# Designing a helical minibinder against a FixH family protein

The binder covers a stretch of a FixH family protein from Peribacillus loiseleuriae that runs from a short helix, across loops bearing leucine and proline, to strands with histidines and charged side chains. It is a 75-residue minibinder and meets this surface with its first two helices.

Target sequence: MSKKIVLGVLISMMLVACQGKAQPEGEEVSSQLIPLTAVIKTEGVMESGTEMKLAVSVMQGSKTIEDADDVVFEVRRAGQDERKMLPAEYMAKGDYSSRYTFEEAGKYYVVVHVTANGLHVMPEKAIKIASK

Starting binder: DEEEEEERYREFLEYFYNNVKENLRYYKRFGEKEYYQDKYYRLFRYQFRRLRRVSPDIRELLREIWREFQEEMRR

None of these binders has been made or assayed, so all structures and binding effects are predictions. Every change named below is in the binder.

## The leucine patch and its rim

What does E6L+F12M+Y46F do to the starting design? The binder's Glu6 has no lasting contact, Phe12 rests on the target's Leu33 and Leu119, and Tyr46 lies against the target's Asn117 and Gly118.

The design is predicted to be strongly deleterious. Leu6 stays out of contact, Met12 reaches only Leu33, and Phe46 only Gly118. The binder shifts and its Tyr15 also leaves Leu119, so thinner cover of that leucine may be the cost.

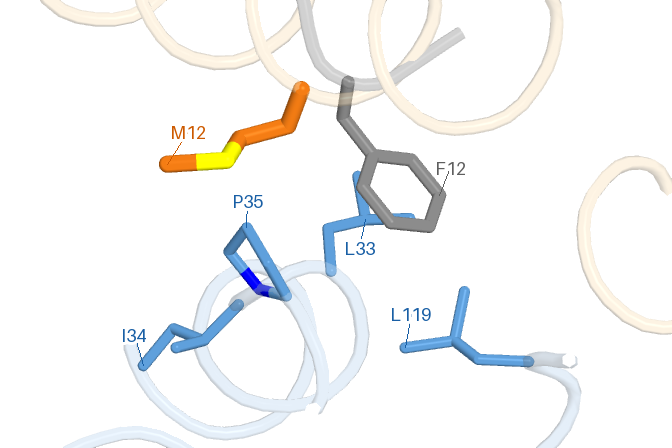
F12M beside the target's Leu33 and Leu119, with the old side chain in gray, the new one in orange and target residues in blue. In every panel, a dashed line is a polar contact in that particular model; the text counts only contacts that most of the models share.

How does R8L+R50Y fare? The binder's Arg8 grazes the target's Leu33, while Arg50, on the second helix, lies against the target's Gln32 and hydrogen-bonds to its backbone.

It scores far below the start. No reliable pose emerges, so contacts cannot explain the result.

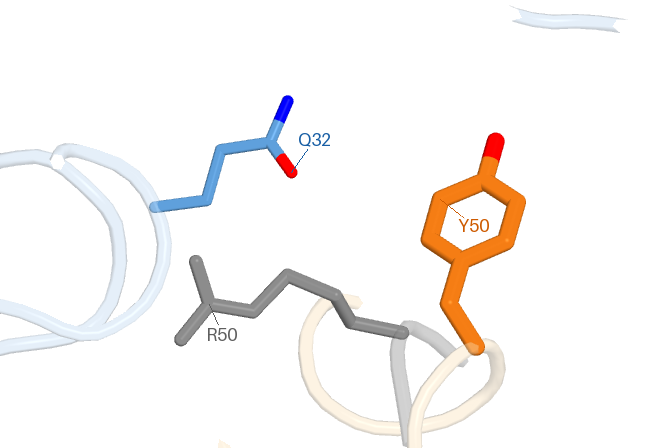
R50Y near the target's Gln32.

What follows from F12N+Y27F? The binder's Phe12 spans the two target leucines, and Tyr27 hydrogen-bonds to the target's His113 and His120 while touching Met122.

The pair is computed to be very unfavorable, and the binder's placement becomes uncertain. Asparagine is small and polar for a leucine patch, and phenylalanine has no hydroxyl for the histidines; either could matter.

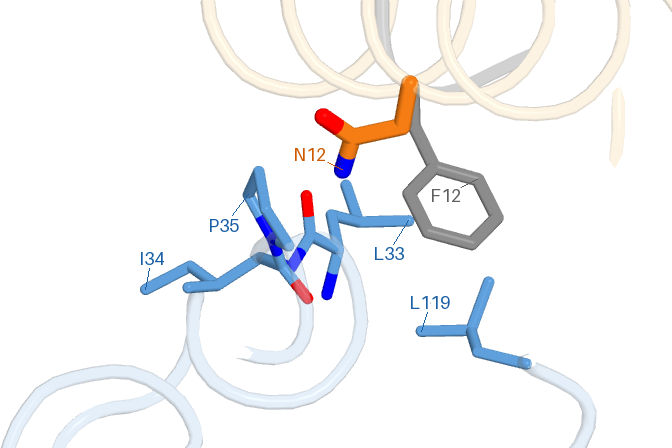
F12N with the target's Leu33, Pro35 and Leu119.

What about E5L+R50L? The binder's Glu5 has no steady partner, and Arg50 bonds to the backbone of the target's Gln32.

This is predicted to be beneficial and becomes the best design so far, so both changes carry forward. Leu5 brushes the target's Ser30, and Leu50 settles against Val29 and Gln32. In the adjusted pose, the binder's Tyr46 gains a hydrogen bond to Gln32. A compact nonpolar side chain plausibly suits the valine, though the two changes share the credit.

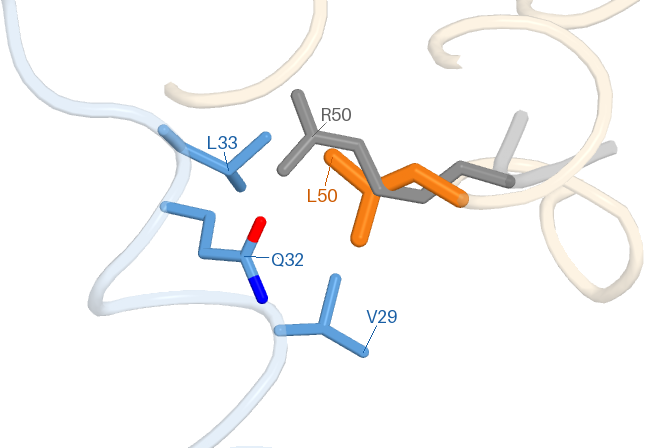
R50L with the target's Val29, Gln32 and Leu33.

Where does Y15I+F16N+Y46T lead? The binder's Tyr15 covers the target's Pro35 and Leu119 and bonds to the Leu36 backbone. Its Phe16 also meets Leu119, and its Tyr46 touches the target's Gln32, Asn117 and Gly118.

The design falls far below the best so far in score, with no dependable pose. Losing three rings at once probably strips away too much packing surface.

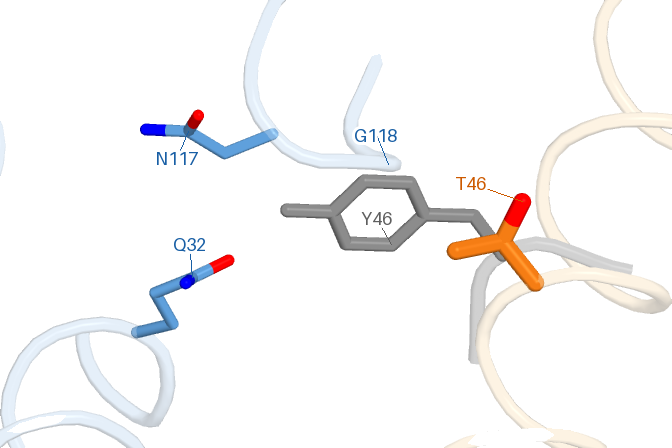
Y46T near the target's Gln32, Asn117 and Gly118.

What is the effect of F12D+Y26F? The binder's Phe12 sits on the target leucines, while Tyr26 hydrogen-bonds to the target's Glu74 and leans on Met122.

It is expected to hurt badly, and the model cannot place the binder with confidence. Aspartate would bring a charge against nonpolar side chains, and Phe26 could not donate a hydrogen bond to the glutamate.

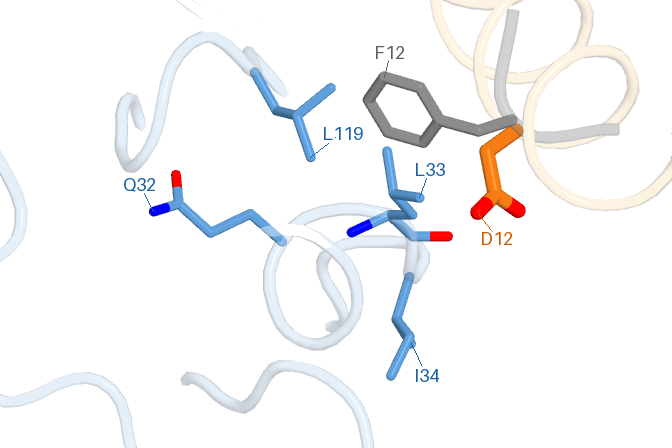
F12D with the target's Leu33, Ile34 and Leu119.

How does F12Y+R29I compare? The binder's Phe12 contacts the target's Leu33 and Leu119, and its Arg29 lies near a like charge, the target's Arg76.

The result is computed to be highly unfavorable, without a trustworthy pose. Keeping a ring and removing a possible repulsion sound harmless, and the cause remains unclear.

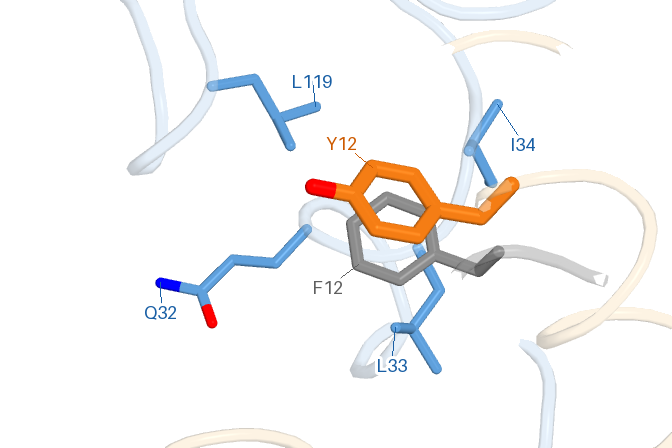
F12Y with the target's Gln32, Leu33 and Leu119.

What happens with F16K+L51A? The binder's Phe16 rests on the target's Leu119, and Leu51 only skims the target's Leu33.

A large deleterious effect is predicted, and no clear pose forms. Lysine's charge may be poorly tolerated beside Leu119, while alanine could loosen the binder's own packing.

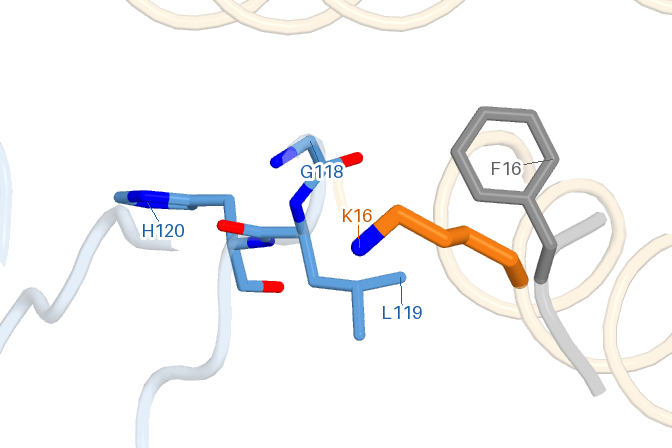
F16K near the target's Gly118, Leu119 and His120.

What does Y15E+R53Q do? The binder's Tyr15 engages the target's Pro35, Leu36 and Leu119, and its loop residue Arg53 forms a salt bridge with the target's Glu25.

This design scores well below the best so far, by a wide margin. Glu15 keeps only Pro35, and Gln53 finds no steady partner. The lost ring contacts and the lost salt bridge are both plausible causes.

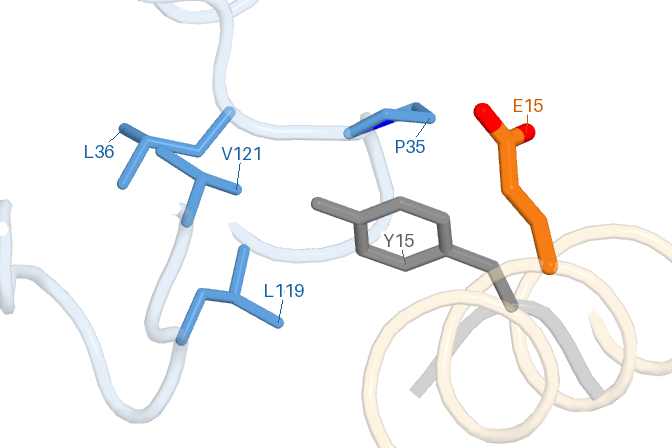
Y15E with the target's Pro35, Leu36 and Leu119.

## The strands and the short helix

How does the target receive N23E+Y26I? The binder's Asn23 bonds to the backbone of the target's His120, Tyr26 bonds to the target's Glu74, and both touch Met122.

The changes are predicted to be severely deleterious. Glu23 bonds to His120 and the Met122 backbone, but Ile26 keeps only Met122. As the pose moves, the binder's Tyr27 loses its bond to His120 and Lys39 its bond to the target's Thr115. The new bonds apparently fail to replace the old network.

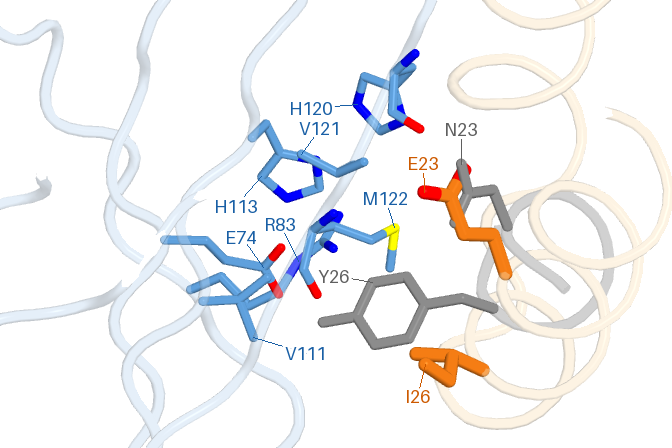
N23E+Y26I with the target's Glu74, His120 and Met122.

What comes of Y9I+L51W? The binder's Tyr9 lies on the target's Val29 and Leu33, and Leu51 has only a glancing contact with Leu33.

The pair is computed to be unfavorable. Ile9 retains Leu33, and Trp51 spreads over Val29, Gln32 and Leu33. However, the binder's Leu50 leaves Val29 and its Tyr27 loses the His120 bond, suggesting that the bulky ring displaces useful contacts.

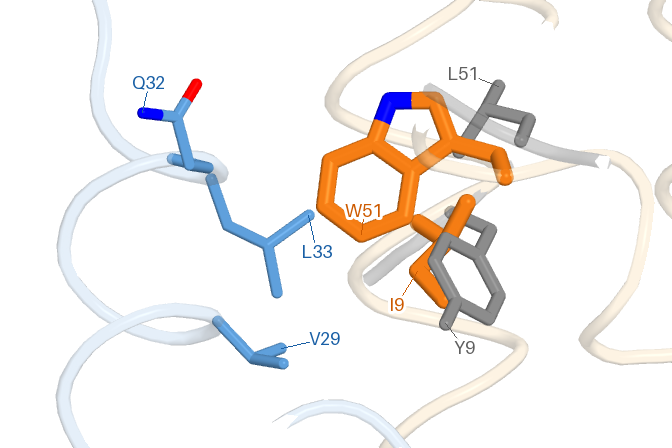
Y9I+L51W with the target's Val29, Gln32 and Leu33.

Where does F12Y+Y26F+L50F land? The binder's Phe12 covers the target leucines, Tyr26 bonds to the target's Glu74, and Leu50 meets the target's Val29 and Gln32.

It scores far lower than the best design so far. Tyr12 keeps both leucines, but Phe26 trades Glu74 for the target's Val111, and Phe50 trades Val29 for Leu33. The binder's Lys39 gains a salt bridge to the target's Asp70, while Tyr27 loses its His120 bond. The missing hydrogen bonds may outweigh the gains.

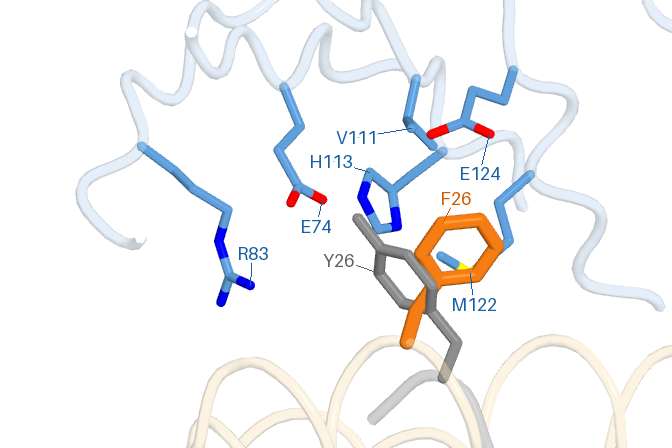
Y26F with the target's Glu74, Val111 and Met122.

What about Y36L+L50R, which restores the original arginine? The binder's Tyr36 grazes the target's His113, and Leu50 rests on the target's Val29 and Gln32.

This is expected to hurt. Leu36 of the binder just reaches His120, and Arg50 regains the Gln32 backbone bond without covering Val29. The target's His120 bonds to the binder's Tyr40 in place of Tyr27. The result fits a preference for leucine at position 50, though Y36L may contribute.

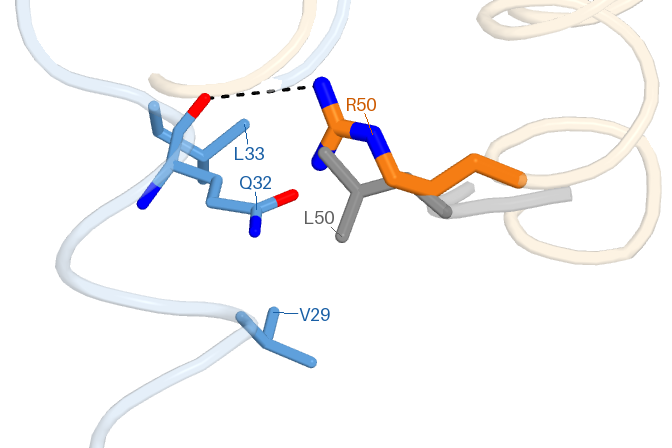
L50R with the target's Val29, Gln32 and Leu33.

## Around the target's Leu119 and His120

What is the effect of K33A+K39L+E60Q? The binder's Lys39 hydrogen-bonds to the target's Thr115 and lies against His120, while Lys33 and Glu60 have no lasting target contacts.

The combination is computed to be favorable, and all three changes pass into the new best design so far. Leu39 gives up the Thr115 bond but stays on His120; Ala33 and Gln60 remain out of contact. Leucine may pack against the histidine ring at less cost than a charged lysine, but the other changes could also help by stabilizing the binder.

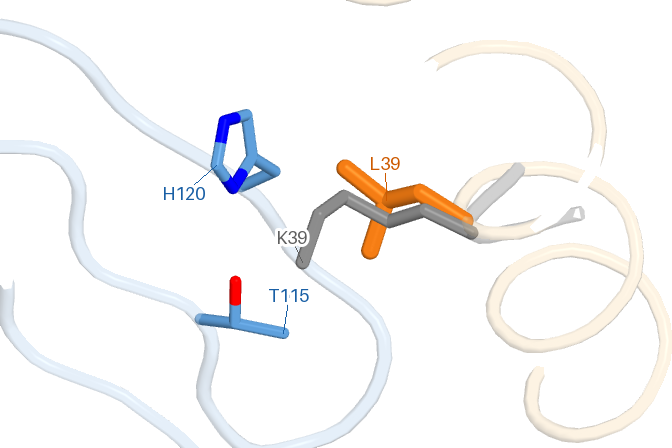
K39L with the target's Thr115 and His120.

How does N19A+L43I+R45A perform? The binder's Asn19 now bonds to the backbone of the target's His120, Leu43 sits on the target's Gly118, Leu119 and His120, and Arg45 has no steady partner.

It is predicted to be deleterious. Neither alanine makes lasting contact, Ile43 misses Leu119, and the binder's Tyr27 comes away from the target's His113. Although Leu50 picks up the target's Pro24, the fit at the center seems to loosen.

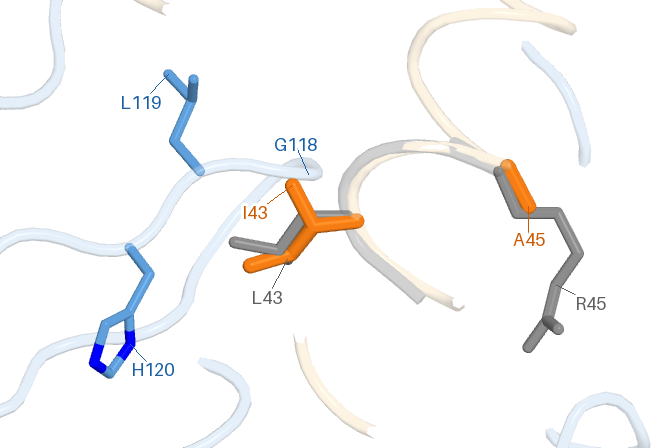
L43I+R45A near the target's Gly118, Leu119 and His120.

What follows from Y9G+F16M+R59Y? The binder's Tyr9 rests on the target's Leu33 and Phe16 on the target's Leu119, while Arg59, on the third helix, makes no steady contact.

The outcome is predicted to be about neutral, and the changes are not kept. Gly9 and Met16 only brush their leucines, and Tyr59 has no stable partner. New contacts may compensate, including the binder's Phe12 on the target's Ile34 and Gln47 bonding to the Asn117 backbone. Methionine, unlike asparagine or lysine, also keeps position 16 nonpolar.

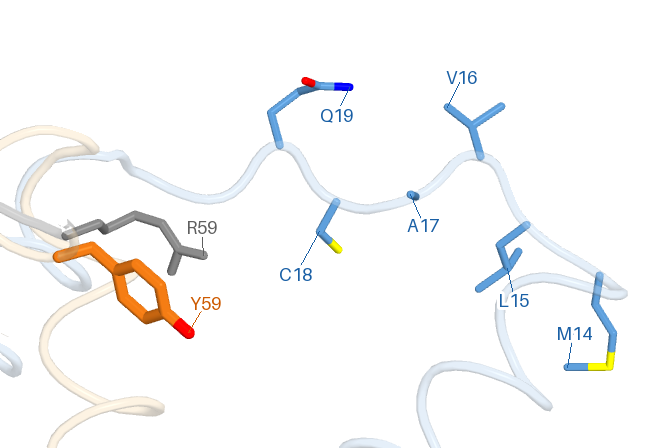
R59Y with the target's Met14 through Gln19.

What does Y9M+F30H+D38E bring? The binder's Tyr9 touches the target's Leu33, Phe30 lies against the target's Arg83, and Asp38 has no regular contact.

The design is expected to hurt greatly. Met9 keeps Leu33 and Glu38 stays unpaired, but His30 hardly reaches Arg83, and the binder's Tyr26 no longer packs against the target's Glu74. Since a design with glycine at position 9 holds its ground, weaker packing near Arg83 is the likelier cause.

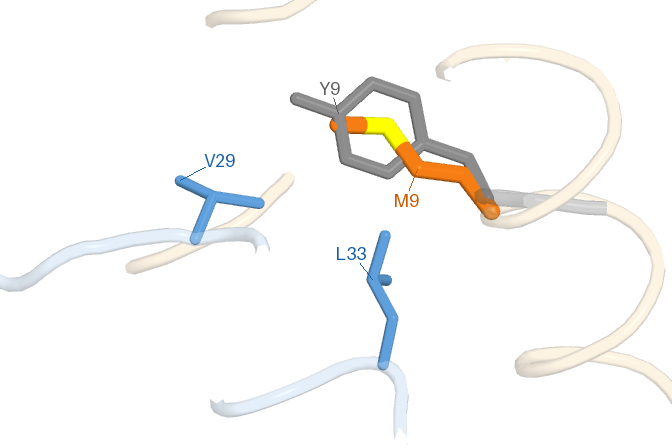
Y9M with the target's Val29 and Leu33.

How does Y35Q+L43Y fare? The binder's Tyr35 skims the target's Asp70, and Leu43 sits against the target's Gly118, Leu119 and His120.

It scores far below the best design so far. Gln35 grazes the target's Leu7 and Ile11, while Tyr43 keeps the old contacts and adds a hydrogen bond to the target's Thr115. Yet the binder's Tyr27 leaves His113, as it does in the isoleucine design, so leucine's shape at position 43 may help seat that tyrosine.

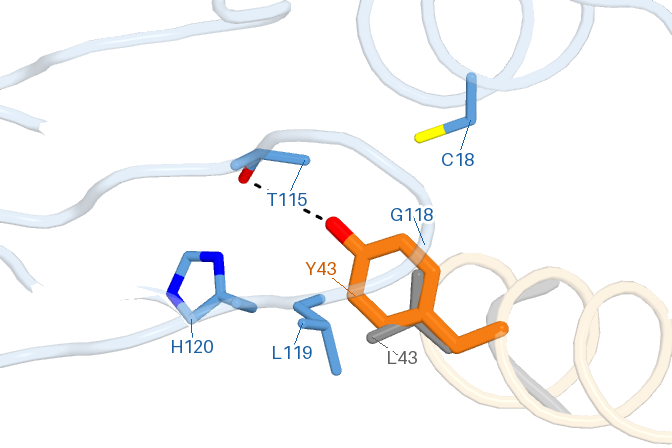
L43Y with the target's Thr115, Gly118, Leu119 and His120.

## What this target wants from a binder

The best design overall carries E5L+K33A+K39L+R50L+E60Q. It scores above the start, and its interface is predicted with confidence.

Final binder: DEEELEERYREFLEYFYNNVKENLRYYKRFGEAEYYQDLYYRLFRYQFRLLRRVSPDIRQLLREIWREFQEEMRR

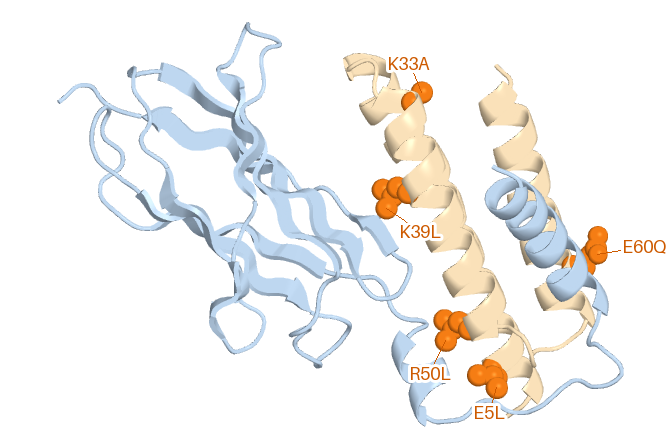
The final complex, with the target in pale blue, the binder in pale orange and side chains that differ from the start as orange spheres.

Because changes always come in groups, preferences at single positions are inferences. The predictions favor nonpolar cover for the target's Leu33, Pro35 and Leu119, supplied by the binder's Phe12, Tyr15 and a hydrophobic residue at position 16. Position 9 appears less demanding.

On the strands, they favor rings that also hydrogen-bond: the binder's Tyr26 for the target's Glu74, and Tyr27 for His113 and His120. The binder's Asn19 and Asn23 hold the His120 backbone, while its Phe30 and Glu32 meet the target's Arg83.

On the binder's second helix, they favor leucines at 39 and 43 against the target's His120, Tyr46 beside the target's Gln32 and Asn117, and leucine at 50 against the target's Val29.

The predictions argue against replacing the binder's Phe12, putting polar or charged groups at position 16, removing its interface tyrosine hydroxyls, or placing bulky rings at 43, 50 or 51. An added contact seems to be worth little if it pulls the binder's Tyr27 away from the target's histidines.